Q: The target is a phage head-tail connector protein from Thomasclavelia, or possibly one domain of it: MTQGEMLKLLVPEITDDDISVLLELSKGVILNERYPFGEYPLNDLGETFIEDRYKEIQVQMCVEMYNRRGSEGEVQRNENGISRTYDTADISKALINRIIPKCEIL

The starting design is a 77-residue minibinder: SEKKIQERLEEVRKIVERHGGSEEFYDENLEDAAKNPKGARLLIPVFEDFADSVKDPKKKRIVKKFIKRLEKKIAAQ

Folding the sequences together gives this model.
């Protein structure tokens, strides 16, 4: 089951555009927590990636951001109706703390 | 540089405040920390300070165990 499929089950009203935004935001959060010194590993295509162990945590972060979005922050000016109300600060410290940071001094 | 090293050590102190009571945190970082004995020797005081400050005796034992394991690994190199 893909992360998008999991999100549609957990949040039946979610759109594909919301999924794309939420996965990108949560990816940044996970990578910054996992690699606090900015040394992100790359896959064979030269791209950053989320380790399998954190992909379900990523989905939970998306659900938290979706459920905690504020209607007062909704922006209607985007061309496809996507709201920009999502805030990574809405992700709980409990989820953040499940990411185990790499402590390389070098 | 000395300034860059101290800035990184301060960031590690913040990480240890959040994760330093977790056995999983230490299990994940032991081998990488041991790969660089010079870096590991810089890190040991950070973990010792946490061990001295943490009140939970279980967490204190976890970090002290890690320090001993790290010291043993870098001494064997």

Where do they meet?

A: The binder's helices lie against target loops, chiefly Pro36 and Phe37 and the largely nonpolar stretch from Ile99 to Leu106. Nearby target helices supply Glu33, Arg34, Arg53, Ile96 and Asn97. All structures and binding effects here are inferred by computation, not observed.

Q: Binder Glu24, in helix 2, makes a salt bridge with target Arg53 and rests on Ile100. What does valine in place of Glu24 do?

A: Computed binding holds level, so the start remains the working design. Valine loses the bridge and only grazes Ile100, suggesting that this charge pair adds little.

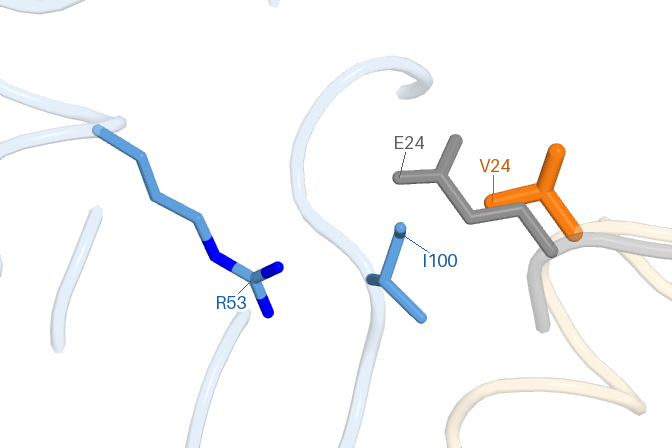
Valine (orange) in place of binder Glu24 (gray), with target Arg53 and Ile100 (blue). Dashes in these pictures mark polar contacts in a single prediction; only those that persist from model to model count as bonds in the text.

Q: In helix 1, binder Arg18 pairs with target Glu33 and hydrogen-bonds to Asn97. What about alanine in place of Arg18?

A: Predicted affinity falls. Alanine makes no lasting contact, probably because a methyl group offers neither the reach nor the charge.

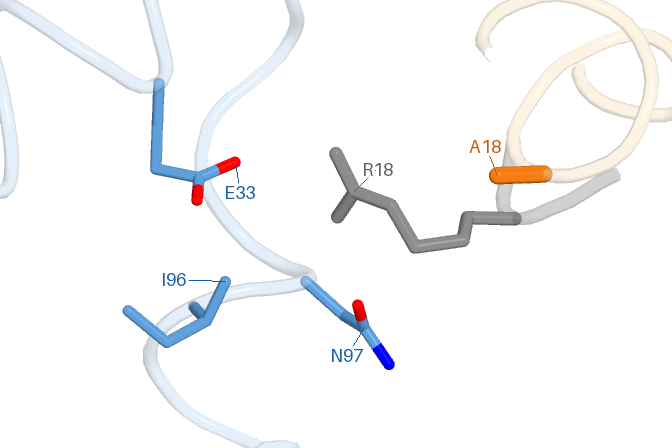
Alanine in place of Arg18, with target Glu33, Ile96 and Asn97.

Q: And methionine in place of Arg18 with threonine in place of Glu24, the partners of target Glu33 and Arg53?

A: A large predicted loss. Both bridges vanish, Met18 merely brushes target Asn97, and Thr24 rests on Ile100. Losing arginine plausibly contributes, though the changes are not separated.

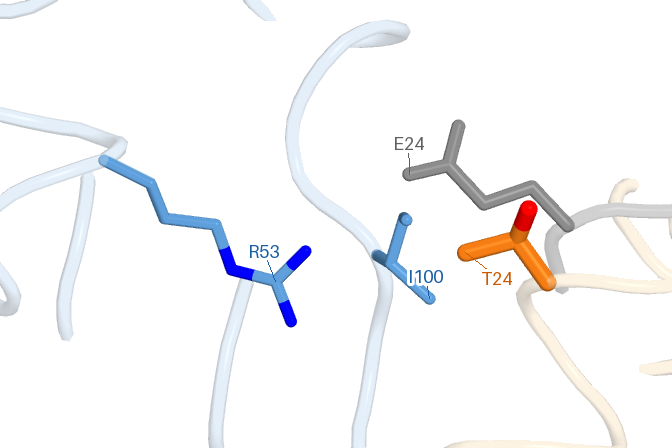
Threonine in place of Glu24, with target Arg53 and Ile100.

Q: Binder Val12, in helix 1, leans on target Phe37. How does asparagine in place of Val12 fare?

A: Computed binding goes down. Asparagine still meets Phe37, but binder Arg8 stops packing against target Ile105. A polar amide probably suits this greasy patch less well.

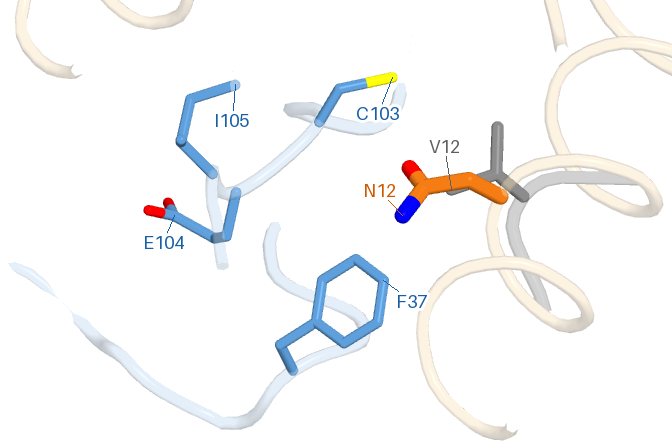
Asparagine in place of Val12, with target Phe37, Cys103 and Ile105.

Q: What of phenylalanine in place of Leu9, a helix 1 residue touching target Ile105?

A: It is predicted to be harmless, but is not kept. The ring finds no steady contact, so leucine's contact seems dispensable.

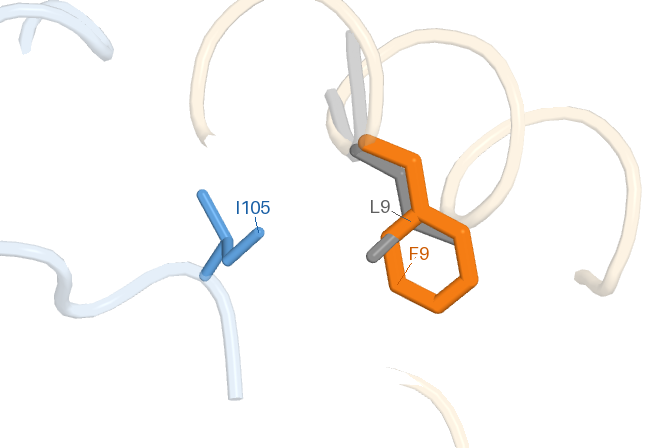
Phenylalanine in place of Leu9, with target Ile105.

Q: And methionine in place of Glu24, beside target Arg53 and Ile100?

A: Predicted affinity hardly moves, and the working design stands. Methionine lies against Ile100, again suggesting that the salt bridge is optional.

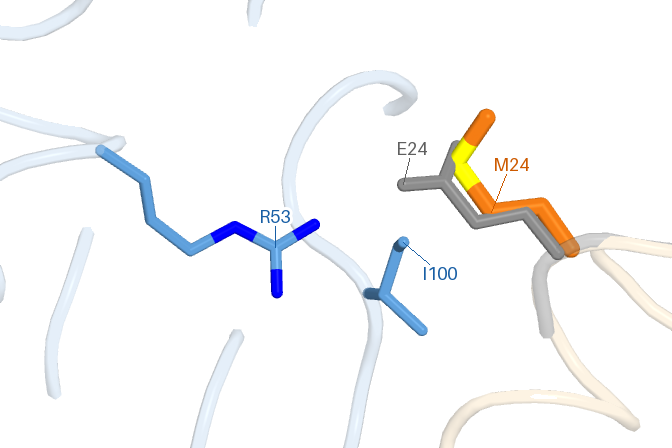
Methionine in place of Glu24, with target Arg53 and Ile100.

Q: Binder His19, in helix 1, sits against target Asn97 and Pro101. What happens with tyrosine in place of His19?

A: That design is a poorer predicted binder. Tyrosine keeps Pro101 but loses Asn97, perhaps because the larger rigid ring fits awkwardly.

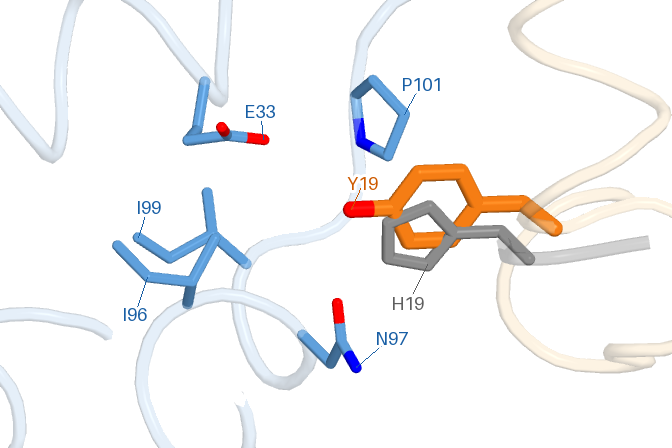
Tyrosine in place of His19, with target Asn97 and Pro101.

Q: Consider arginine in place of His19, plus, in helix 3, glutamate in place of Lys38 and valine in place of Leu43. Lys38 has no stable target contact, while Leu43 touches target Ile105.

A: Predicted affinity rises, and this becomes the working design. Arg19 retains histidine's contacts, pairs with target Glu33 and hydrogen-bonds to the backbone of Ile96 and Ile99. Val43 still meets Ile105, and Glu38 has no steady partner. Arginine's long reach and hydrogen-bond donors offer a plausible explanation, but no change is isolated.

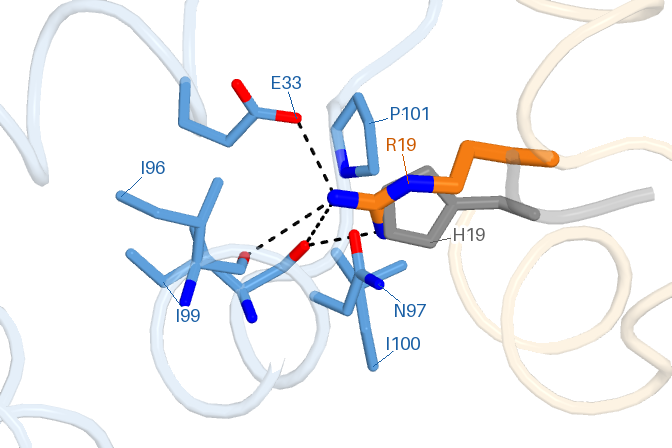
Arginine in place of His19, with target Glu33, Ile96, Asn97, Ile99 and Pro101.

Q: In helix 1, binder Arg8 now contacts target Phe37, Glu39 and the Glu104 backbone, and Arg18 pairs with target Glu33. In helix 2, Phe25 touches target Ile100 and Cys103. What about glutamate in place of Arg8, asparagine in place of Arg18 and histidine in place of Phe25?

A: Computed binding drops sharply. The binder cannot be placed reliably, so contacts cannot explain it. Removing two positive charges near target glutamates may contribute.

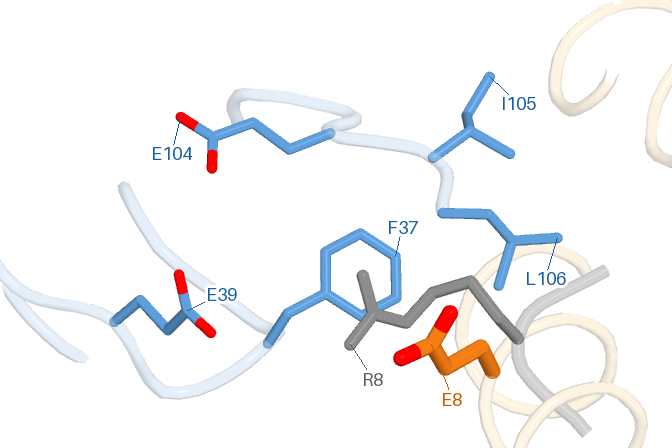
Glutamate in place of Arg8, with target Phe37, Glu39 and Glu104.

Q: Take isoleucine in place of Glu11, which lies on target Phe37 from helix 1, with valine in place of Glu24, next to target Arg53 and Ile100.

A: A predicted gain, and both changes are carried forward. Ile11 rests on Phe37, while Val24 gives up the bridge. A hydrocarbon probably suits the aromatic ring better than a carboxylate. Valine alone is neutral in the starting design, which points toward isoleucine without proving it.

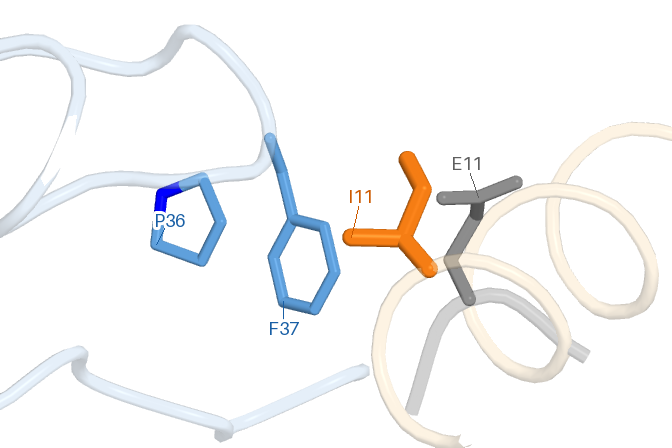
Isoleucine in place of Glu11, with target Pro36 and Phe37.

Q: Binder Ala33, in helix 2, just grazes target Glu104. What does asparagine in place of Ala33 do?

A: Computed binding goes up, and asparagine joins the working design. It lightly touches target Cys103, Glu104 and Ile105, and binder Glu28 gains a salt bridge with target Arg34. Such faint direct contacts explain little, so the effect may be indirect.

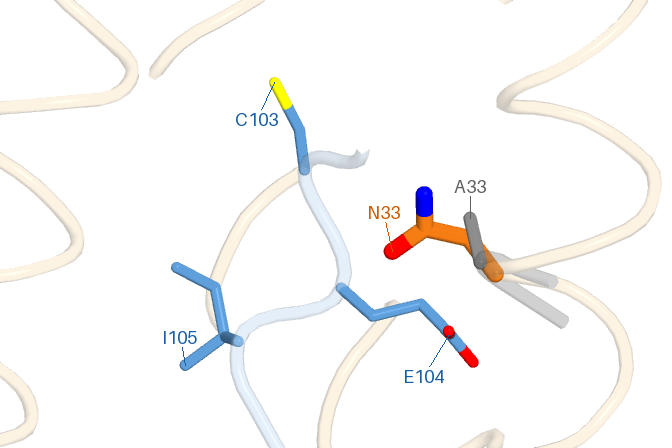
Asparagine in place of Ala33, with target Cys103, Glu104 and Ile105.

Q: Binder Phe25 now meets target Pro101 and Cys103, and Glu38 reaches target Leu106. How about tyrosine in place of Phe25 and glutamine in place of Glu38?

A: The pair is predicted to be harmful. Gln38 keeps Leu106, but Tyr25 loses Cys103, and binder Glu28 parts from target Arg34. The added hydroxyl may sit poorly on this nonpolar surface, though either change could be responsible.

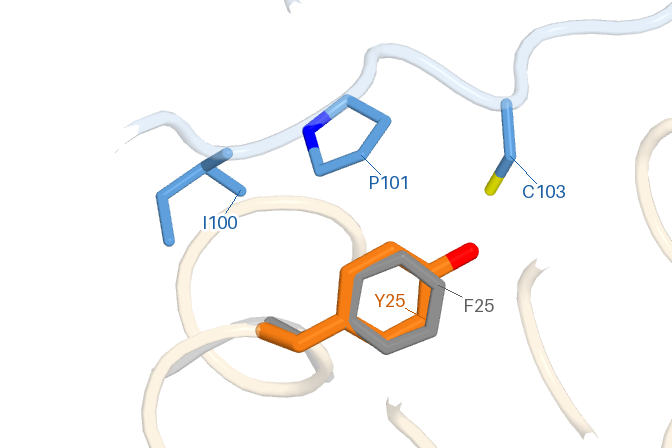
Tyrosine in place of Phe25, with target Ile100, Pro101 and Cys103.

Q: Binder Arg8 engages target Phe37, Glu39 and the Ile105 backbone. Ile15, in helix 1, covers target Pro36, Pro101 and Cys103, and Val43 touches target Ile105. What follows from valine in place of Arg8, methionine in place of Ile15 and asparagine in place of Val43?

A: Predicted affinity falls steeply. Val8 packs against the target without arginine's polar bonds, and Met15 loses Cys103. Asn43 gains a hydrogen bond to the Cys103 backbone, apparently too little to compensate.

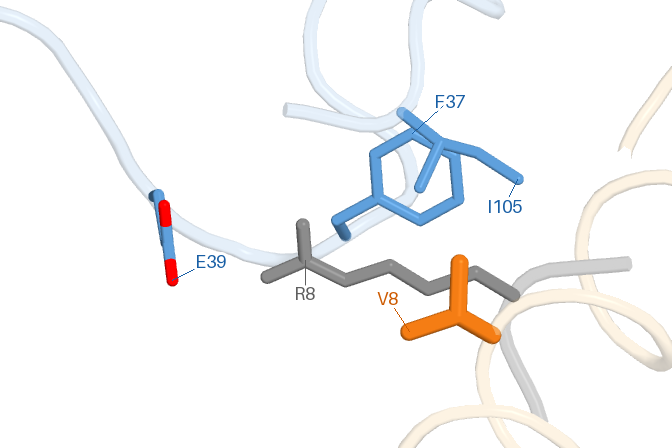
Valine in place of Arg8, with target Phe37, Glu39 and Ile105.

Q: What if valine in place of Arg8 comes with isoleucine in place of Glu38, the neighbor of target Leu106?

A: This is a much poorer predicted binder. Val8 only skims target Phe37, and Ile38 leaves Leu106. Arginine's missing salt bridge and backbone bond are likely factors, though not isolated.

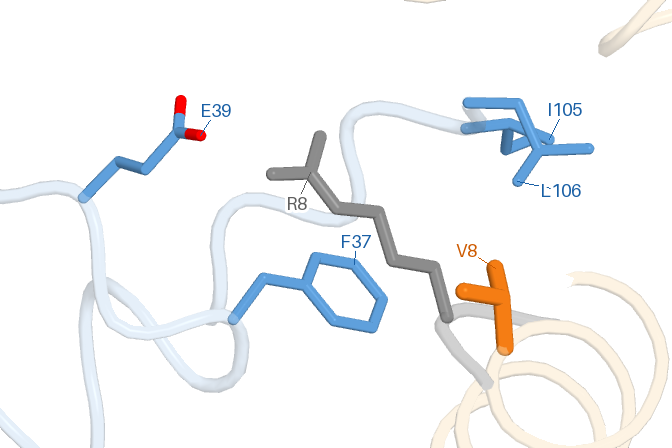
Valine in place of Arg8, with target Phe37, Glu39, Ile105 and Leu106.

Q: Binder Glu28, in helix 2, bridges target Arg34 and Arg53 and touches Ile100. What about aspartate in place of Glu28, with tryptophan in place of Arg8 and serine in place of Val43, both beside target Ile105?

A: Computed binding goes far down. Asp28 preserves glutamate's contacts. Trp8 lies against target Phe37, Glu104 and Leu106 without arginine's polar bonds, and Ser43 loses Ile105. Aromatic bulk seemingly cannot make up for those losses.

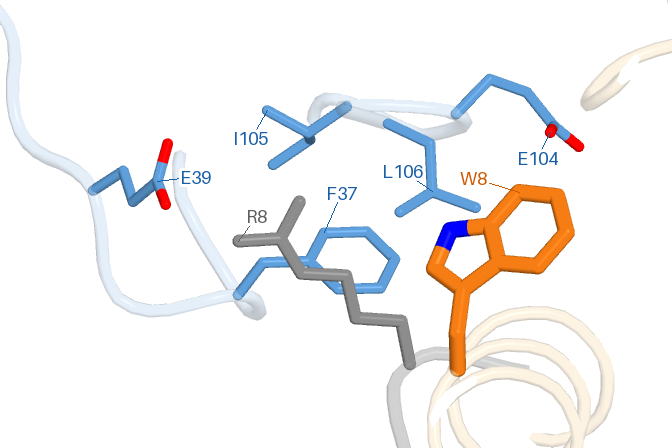
Tryptophan in place of Arg8, with target Phe37, Glu39, Glu104 and Leu106.

Q: Binder Val12 touches target Phe37 and Cys103, and Leu42, in helix 3, touches target Leu106. And threonine in place of Val12 with methionine in place of Leu42?

A: Predicted affinity is about the same, so neither is kept. Thr12 retains only Cys103, while Met42 spans target Ile105 and Leu106. Threonine may mimic valine's branched shape better than asparagine does, or methionine may offset a loss.

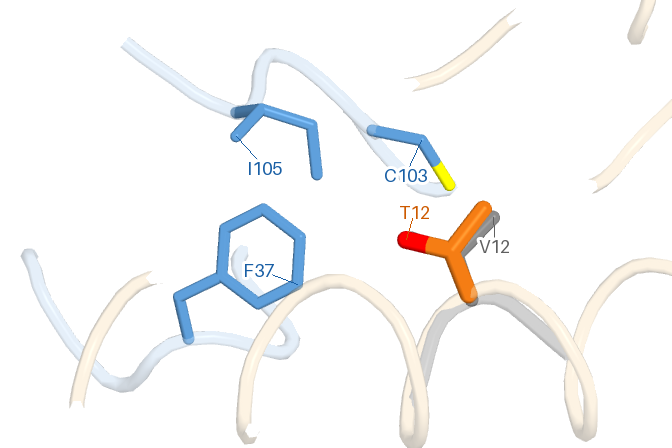
Threonine in place of Val12, with target Phe37, Cys103 and Ile105.

Q: Which design comes out best overall?

A: The one carrying Ile11, Arg19, Val24, Asn33, Glu38 and Val43. It is a far better predicted binder than the start, with a confidently modelled interface: SEKKIQERLEIVRKIVERRGGSEVFYDENLEDNAKNPEGARLVIPVFEDFADSVKDPKKKRIVKKFIKRLEKKIAAQ

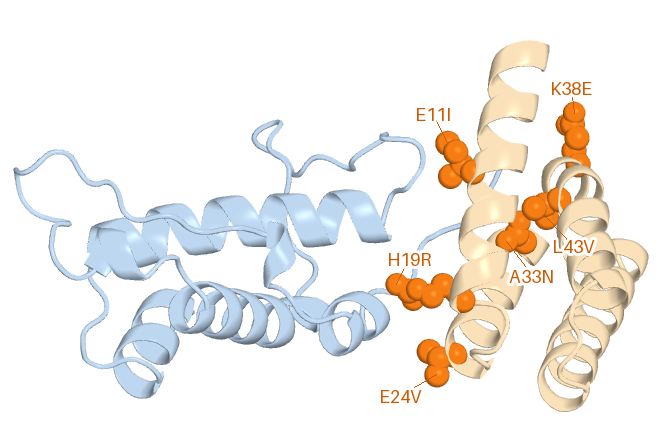
The final complex, with the target pale blue, the binder pale orange and side chains that differ from the start as orange spheres.

Q: What does this target want from a binder?

A: The predictions favor a nonpolar center bordered by complementary charges. Binder Ile11, Val12, Ile15 and Phe25 cover target Pro36, Phe37, Pro101 and Cys103, while binder Leu42 and Val43 meet target Leu106 and Ile105.

Around that center, they favor arginine at binder positions 8, 18 and 19, facing target Glu39 and Glu33, with Arg8 and Arg19 also bonding to target backbone. Binder Glu28 pairs with target Arg34 and Arg53, and asparagine is preferred to alanine at binder position 33. Binder Asn29 bonds to target backbone and Asp32 pairs with target Lys102, though neither is varied.

Binder positions 9 and 24 appear tolerant. The predictions disfavor alanine at 18, asparagine at 12 and tyrosine at 19. On the less certain evidence of combined changes, they also disfavor losing Arg8, replacing Phe25 with a more polar ring, or making position 43 polar.